Scientist: The target is a bacterial type II toxin-antitoxin mRNA interferase toxin of the RelE/StbE family: MTRVDLSPIKKELYKLPSFIILKLYRWIDGVEKDGIEEMRKIPGFHDEPLKGKRSGTRSIRLNRSYRAIYSEHSENDLEIICIEEVNKHEY

The starting binder is a nanobody of 124 residues: QVQLVESVGGLVQPGDSLRLSCAASGPTFDDYDFAWFRQVPGKEREFVSHIFSFGATLYADSVEGRFTISRDSAKRTVYLQMNTLAPEDTAAYYCAATSPDRFRRLFGGNYDSWGQGTLVTVSS

Folding the sequences together gives this model.
């Protein structure tokens, strides 16, 4: 069973545009229904591992400007996908 | 524990508007998120709209631009304003509430409390 943990970004959700919140929750629904491996196959999310200080985490692209950073854990036979950050990336 | 009671729905014509309300009893109205779902008999329950405790709103694609969710803390009431109704909007409408927790889900119907539902019929 897979669950997505939003605790690290809970207090920051209000700062996000509604269309980003919607995209994030669409991804969350997919992860919990189909699993993280199937969601990684969707090209539009550009799921990729991060390196350096963030090694062990992965990012997805919510749109051109916003990304979510997540990690994977296990708790009590539950697979946990933890959303660590949602950042606006400016060029 | 939150108890939810929807207003009486109705029978309307295509193009009409209707406003549903959902009275929420309990001491922590401002801490809850609320949502509306709908269900046609024999089909799966469908997400309609969600309003966060901080005021942001989300809509299913099928209703965006036509429906508006809102909340009134003073009246402890959640509303669904439904404009430009079409026969496809005919369903039992349910309000739902959840407190924020570690595992927030919106579209799968994992809400803590549900109303009994109210029928909205849009004639064809």
């Amino acid at each position: 069973m897979t669950r997505v943990d939003l605790s690290p970004i809970k207090k920051e959700l209000y700062k996000l545009p509604s269309f980003i919140i919607l995209k994030l929750y669409r991804w969350i629904d997919g992860v919990e229904k189909d699993g993280i491996e199937e969601m990684r196959k969707i090209p539009g999310f550009h799921d990729e591992p991060l390196k350096g200080k963030r090694s062990g985490t992965r990012s997805i692209r919510l749109n051109r400007s916003y990304r979510a950073i997540y990690s994977e854990h296990s708790e009590n036979d539950l697979e946990i996908i933890c959303i660590e950050e949602v950042n606006k990336h400016e060029y | 524990q939150v108890q939810l009671v929807e207003s009486v729905g109705g029978l309307v014509q295509p193009g009409d508007s209707l406003r549903l309300s959902c009275a929420a009893s309990g001491p922590t109205f401002d801490d809850y998120d609320f949502a509306w779902f709908r269900q046609v008999p024999g089909k799966e329950r469908e997400f309609v709209s969600h309003i966060f405790s901080f005021g942001a709103t989300l809509y299913a694609d099928s209703v965006e631009g036509r429906f508006t969710i809102s909340r009134d803390s003073a009246k402890r009431t959640v509303y669904l304003q439904m404009n430009t109704l079409a026969p496809e909007d005919t369903a039992a409408y349910y309000c739902a509430a959840t407190s924020p927790d570690r595992f927030r889900r919106l579209f799968g119907g994992n809400y803590d409390s549900w109303g009994q539902g109210t029928l909205v019929t849009v004639s064809s």

How does it sit, numbering sequentially along each chain rather than by an antibody scheme?

Colleague: Every structure and outcome here is a computed view of the interface, with no laboratory measurement behind it. The binder's CDR2 lays F52, F54 and L58 against a helical patch made of target L13, Y14, I21, L22 and Y25. CDR3 shares that patch and extends to target D29 and E32 and the strand from R3 to D5.

Scientist: The first mutant combines P100S and R105N in CDR3. P100 grazes target K10, while R105 forms salt bridges with target D29 and E32 but lies near the positive R3. What is the expected binding outcome?

Colleague: Probably improved binding, so this becomes the template, the design that further substitutions build on. S100 still grazes target K10, and N105 rests against target I28, D29 and E32, hydrogen bonding to both acids. Keeping polar contacts without the repulsion may help, though neither substitution is isolated.

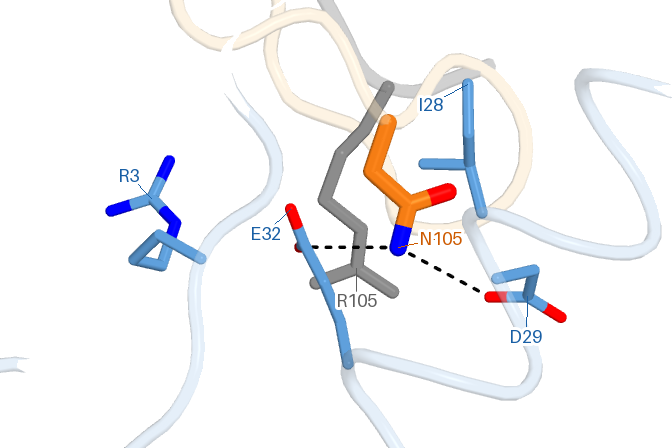
R105N is shown with target R3, I28, D29 and E32, the old side chain in gray, the new in orange and the target's residues in blue. Throughout, dashed lines are the polar contacts of just the one model drawn; the discussion ignores those that don't recur across predictions.

Scientist: In CDR2, F52 lies against target I21 and Y25, and T57 brushes target S18. What would you expect F52L with T57A to do to binding, if anything?

Colleague: Probably weaken it greatly. No reliable bound arrangement emerges, so there are no new contacts to read. Losing an aromatic ring from the hydrophobic patch is one possible cause.

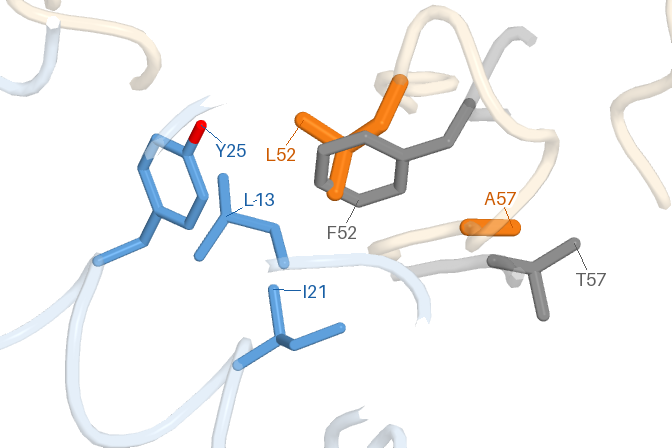
F52L and T57A are shown with target L13, I21 and Y25.

Scientist: Binder N105 hydrogen bonds to target D29 and E32, and binder L106 leans on target Y25. Is N105R with L106I predicted to bind more strongly than the template, or more weakly?

Colleague: More weakly, by prediction. I106 still meets target Y25, but R105 finds no lasting partner, despite the salt bridges arginine makes in the starting design. The lost asparagine contacts may matter, as may isoleucine's different shape.

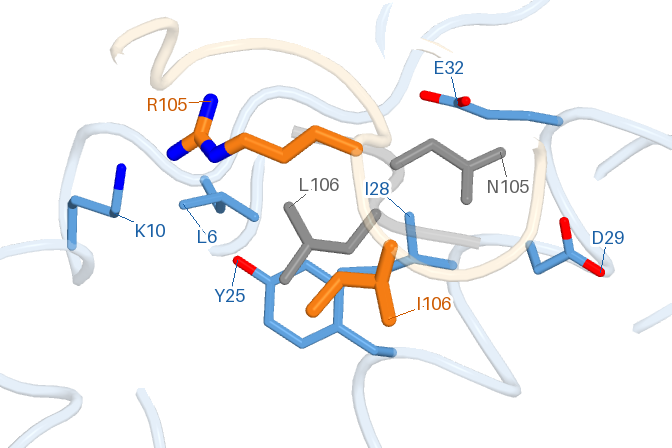
N105R and L106I are shown with target L6, K10, Y25, I28, D29 and E32.

Scientist: Binder D101 has a salt bridge with target K10 and a backbone hydrogen bond with target S7. Judge D101V: does predicted binding drop?

Colleague: No, it holds about steady, and the template keeps D101. V101 nestles against target S7 and K10, so nonpolar contact may make up for the lost polar bonds.

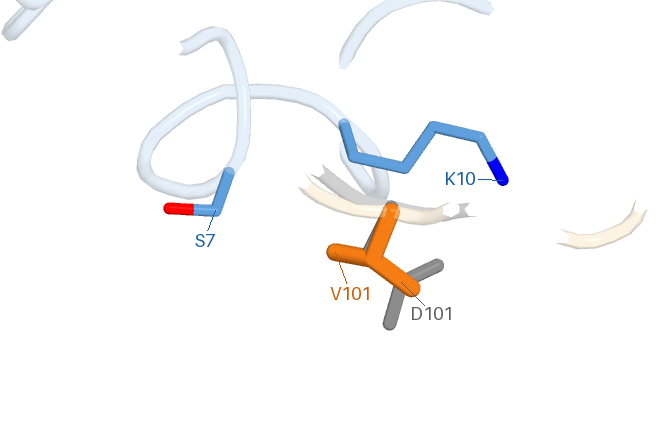
D101V is shown with target S7 and K10.

Scientist: Binder F103 covers the target's strand residues R3, V4, D5 and I80. What outcome is expected for F103I?

Colleague: Probably diminished binding. I103 leaves that patch and only skims target L6 and Y25. A shorter, branched side chain seems unable to span the surface that the flat ring covers.

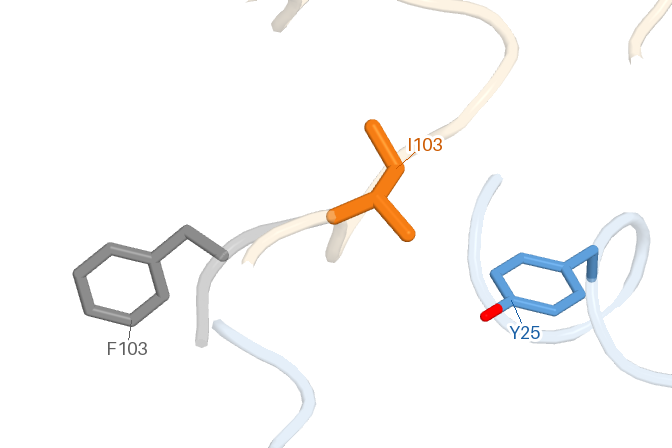
F103I is shown with target Y25, the old binder overlaid on the new pose.

Scientist: Binder L106 contacts target Y25, and binder F107 lies along target Y25, R26 and D29. What would you expect L106I with F107Y to do to binding?

Colleague: Probably weaken it sharply. The mutant has no trustworthy placement on the target. Tyrosine's hydroxyl may be hard to accommodate against the helix, but isoleucine could share the blame.

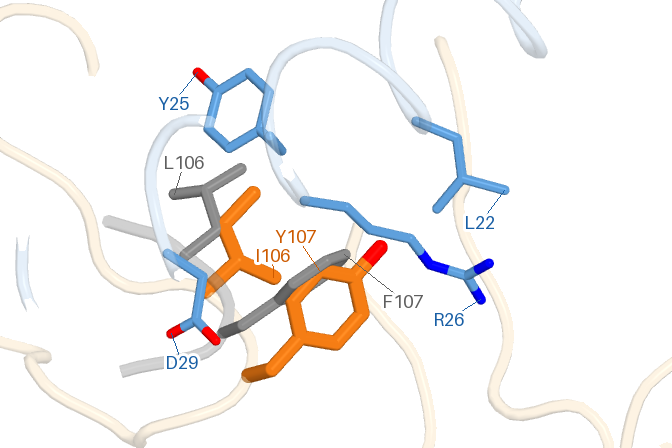
F107Y and L106I are shown with target L22, Y25, R26 and D29.

Scientist: Take F52L alone, replacing the ring that meets target I21 and Y25. Is the prediction a stronger binder than the template, or a weaker one?

Colleague: A far weaker one, with no dependable pose, so F52L does that damage without T57A. Leucine is hydrophobic too, which suggests that this site needs the size or flat face of the ring.

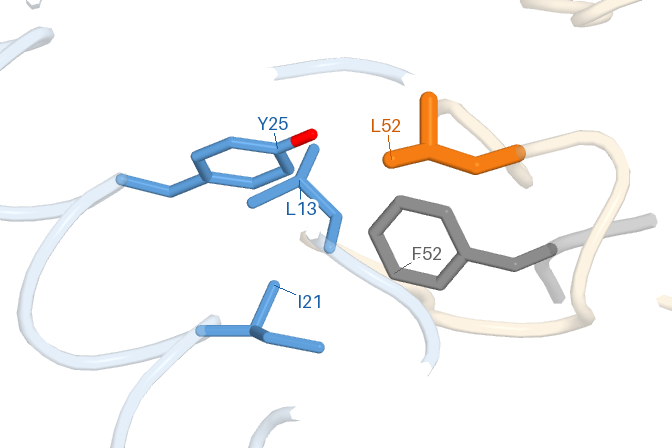
F52L is shown with target L13, I21 and Y25.

Scientist: Now judge T57A alone, where the threonine just brushes target S18. Does expected binding drop?

Colleague: Yes, it drops. A57 brushes the same serine, so the contacts don't explain it.

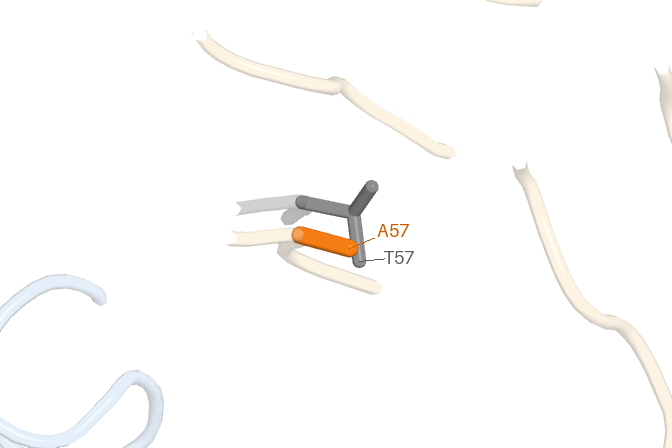
T57A is shown with no target residue near enough to draw.

Scientist: What is the expected outcome of F107H, changing the ring beside target Y25, R26 and D29?

Colleague: Probably much diminished binding, and no convincing complex forms. Histidine is smaller and more polar than phenylalanine. Together with the tyrosine mutant, that suggests this helix face prefers a nonpolar ring.

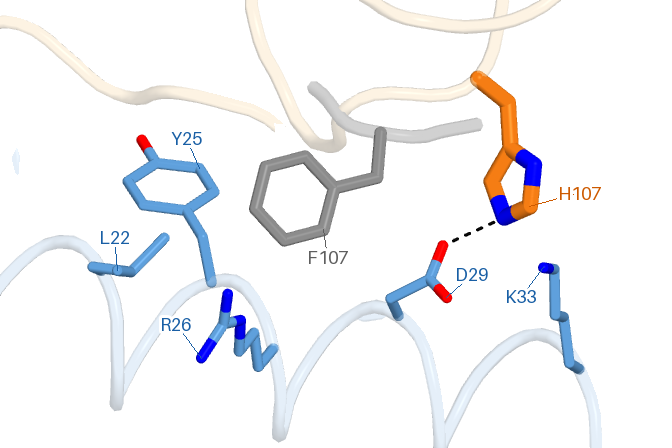
F107H is shown with target L22, Y25, R26, D29 and K33.

Scientist: Binder Y59 lightly touches target L22, and binder R104 presses against target K10 despite their like charges. What would you expect Y59M with R104E to do to binding?

Colleague: Probably weaken it. M59 skims target L22 and R26, E104 only grazes target Y25, and binder F103 adds contact with target L6. The glutamate forms no salt bridge with the lysine, so it may give up packing for nothing, though the cost could also lie with Y59M.

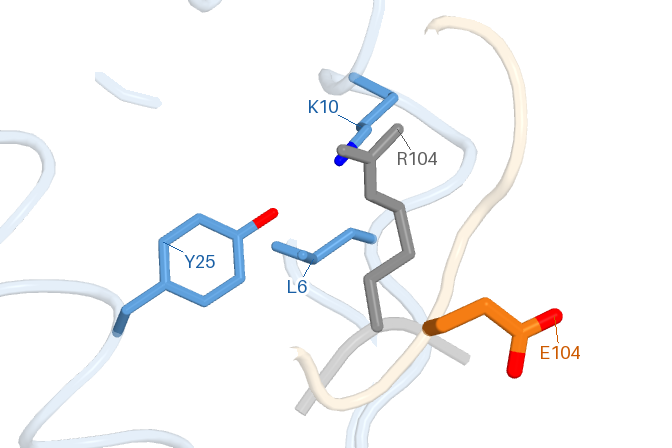
R104E is shown with target L6, K10 and Y25.

Scientist: Binder F54 sits on target L13, Y14 and I21, and binder R104 on target K10. Would you predict F54W with R104L to be a stronger binder or a weaker one?

Colleague: A weaker one. W54 keeps target L13 and Y14 but loses I21, and binder F52 comes away from target Y25. L104 makes only glancing contacts, including target V4 and L6. The bulkier tryptophan may unseat CDR2, but its effect isn't separated from the leucine's.

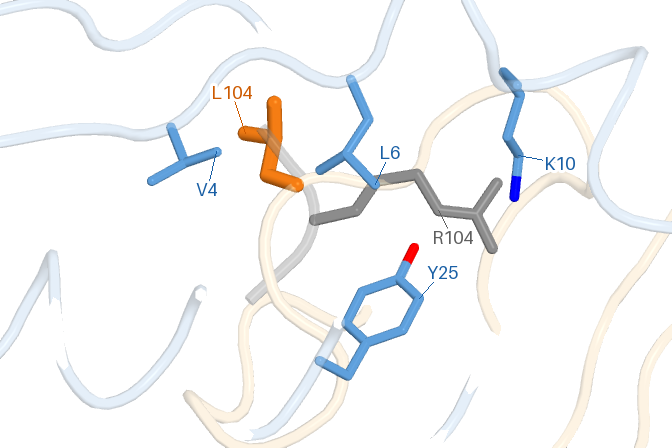
R104L is shown with target V4, L6, K10 and Y25.

Scientist: In CDR2, A56 only just reaches target S18 and I21. Judge A56T: does predicted binding drop?

Colleague: No, it climbs substantially, and this mutant becomes the template, carrying S100 and N105 with it. T56 settles against target S18. The slightly larger side chain plausibly fills space that alanine leaves open beside the helix.

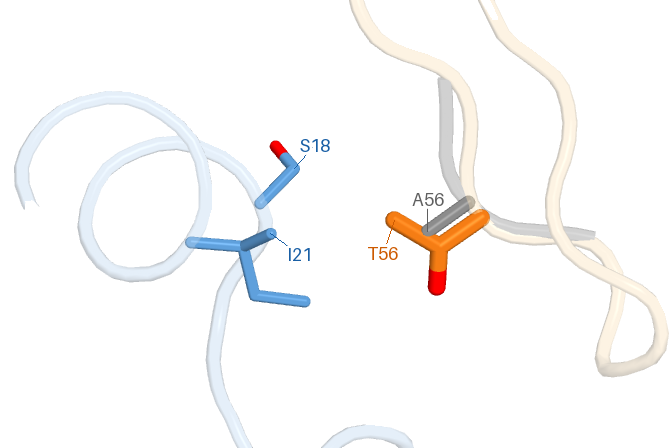
A56T is shown with target S18 and I21.

Scientist: On this template, F52 still meets target I21 and Y25, and F103 covers target R3, V4, D5 and I80. What is the expected outcome of F52L with F103Y?

Colleague: Probably greatly diminished binding, without a reliable bound structure. F52L alone does the same to the previous template, so this says little about the tyrosine.

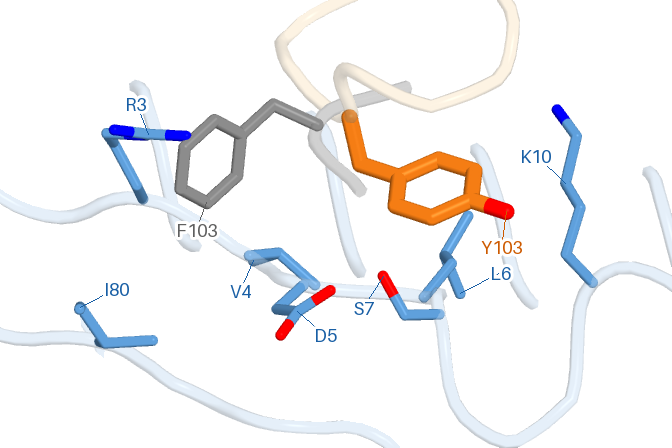
F103Y is shown with target R3, V4, D5, L6, S7, K10 and I80.

Scientist: What would you expect F103S to do to binding, with serine replacing the ring on that same strand patch?

Colleague: Probably weaken it. S103 hydrogen bonds to target K10 instead, and binder D101 loses its hold on target S7 and K10. Binder R104 gains a salt bridge with target E32 but approaches target R3. The loop appears to rearrange, with new polar contacts that don't repay the losses.

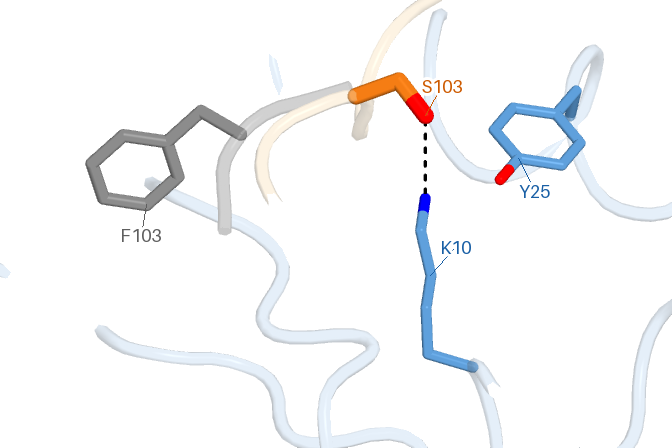
F103S is shown with target K10 and Y25, the old binder overlaid on the new pose.

Scientist: Binder R102 forms salt bridges with target D5 and E75 and a backbone hydrogen bond with target L6, next to binder F103 on the strand patch. Is R102N with F103Y a stronger or weaker predicted binder?

Colleague: Neither; it is expected to bind about equally, and the template stays. N102 has no stable contact, and Y103 rests on target L6. Binder D101 loses its bond to target S7 and its packing against K10, while binder R104 trades proximity to target K10 for R3. The contacts don't explain why so much loss is tolerated, though keeping an aromatic ring may help.

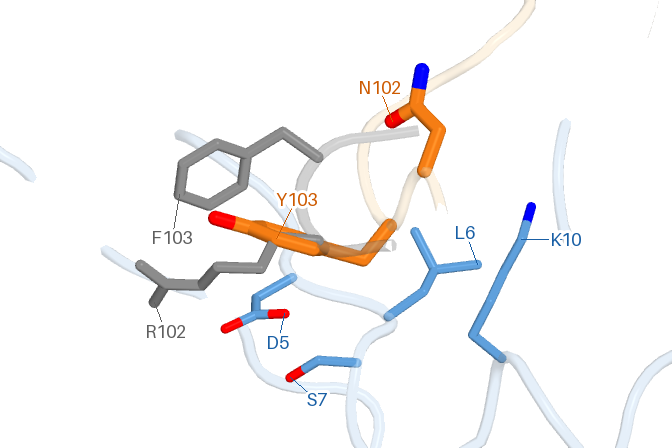
F103Y and R102N are shown with target D5, L6, S7 and K10, the old binder overlaid on the new pose.

Scientist: Binder L58 lies against target I21 and L22. Judge L58N: does modelled binding drop?

Colleague: Yes, it drops steeply, and the binder's placement becomes uncertain. Asparagine is near leucine in size, but its polar amide is probably a poor partner for two aliphatic side chains that offer no hydrogen bonds.

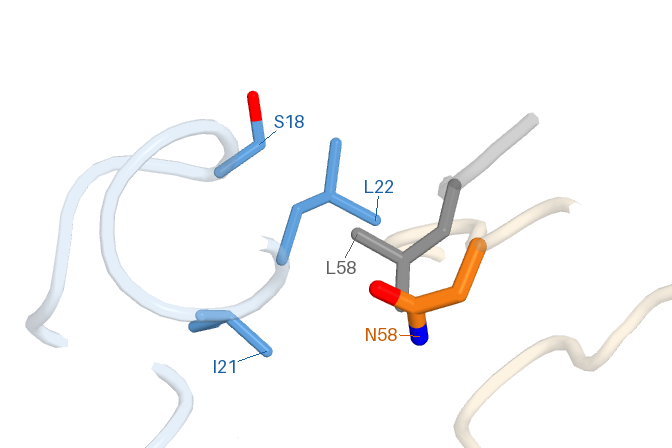
L58N is shown with target S18, I21 and L22.

Scientist: What binding outcome is expected for L106V, at the leucine leaning on target Y25?

Colleague: Probably much diminished binding. V106 still meets target Y25 and binder F103 gains target L6, but binder D101 loses its backbone bond to target S7 and its salt bridge and packing with K10. A shorter side chain that branches next to the backbone may shift the loop, disturbing contacts several residues away.

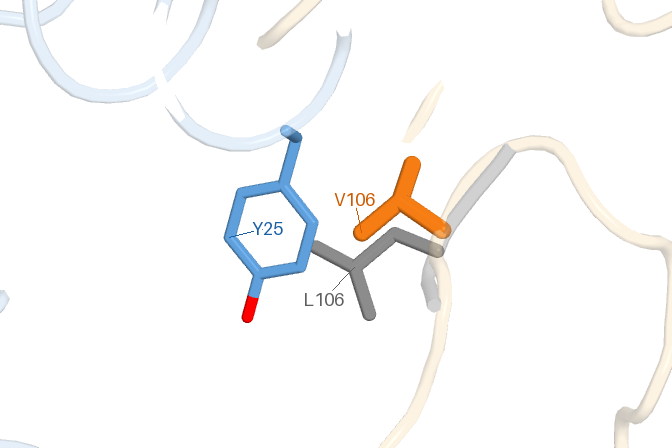
L106V is shown with target Y25.

Scientist: Binder D101 holds target S7 and K10, and binder F103 covers the strand patch. What would you expect D101Y with F103L to do to binding?

Colleague: Probably weaken it. Y101 merely grazes target K10, and L103 leaves the patch, making a backbone hydrogen bond to that lysine. Binder R102 also loses target D5 and L6. This fits a need for the ring at binder position 103, although D101Y may contribute.

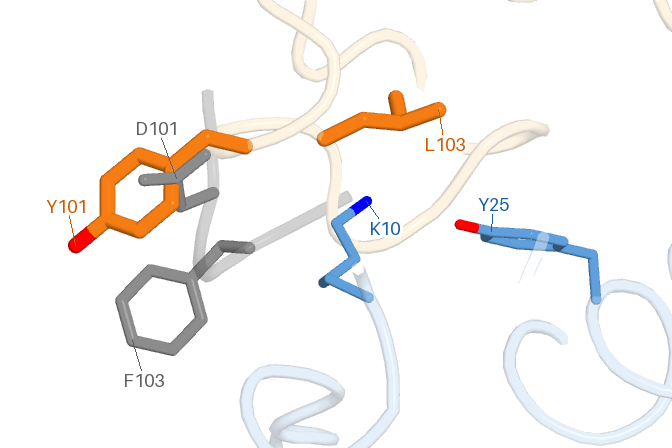
F103L and D101Y are shown with target K10 and Y25, the old binder overlaid on the new pose.

Scientist: Binder R104 rests on target K10, and binder L106 on target Y25. Is R104K with L106H expected to be a stronger binder than the template, or a weaker one?

Colleague: A far weaker one. K104 has no consistent partner, while H106 stays on target Y25. Binder F103 picks up target L78, but binder D101 loses its bond to target S7 and binder N105 slips off target I28. A polar ring in place of leucine may seat the loop differently, though the substitutions can't be judged separately.

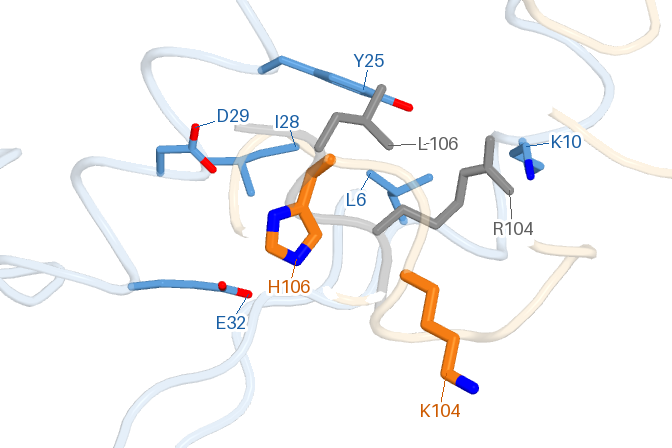
R104K and L106H are shown with target L6, K10, Y25, I28, D29 and E32.

Scientist: Which design comes out best overall?

Colleague: The one carrying A56T, P100S and R105N: QVQLVESVGGLVQPGDSLRLSCAASGPTFDDYDFAWFRQVPGKEREFVSHIFSFGTTLYADSVEGRFTISRDSAKRTVYLQMNTLAPEDTAAYYCAATSSDRFRNLFGGNYDSWGQGTLVTVSS

It is predicted to bind far better than the starting design, and its interface is modelled with confidence, including a salt bridge from the binder's framework D61 to target R26.

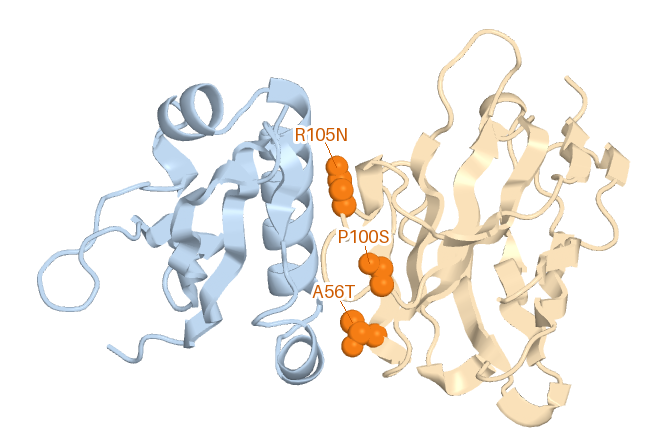
The whole final complex is shown with the target in pale blue, the binder in pale orange and the side chains that differ from the start as orange spheres.

Scientist: So what does this target want from a binder?

Colleague: The predictions favor well-fitted hydrophobic side chains on the helical face around target I21, L22 and Y25: phenylalanine at binder positions 52 and 107, and leucine at 58 and 106. Around that core they favor threonine at binder 56 and 57, and an aromatic ring at 103, where phenylalanine covers the target's strands. With support only from paired substitutions, they also favor binder F54, S100, R104 and a neutral, hydrogen-bonding N105 facing target D29 and E32. The salt bridges from binder D101 and R102 look more replaceable.

They disfavor making the hydrophobic core polar, trading binder F52 or F103 for a nonaromatic residue, and shortening binder L106, even when the replacement still touches the same target residue.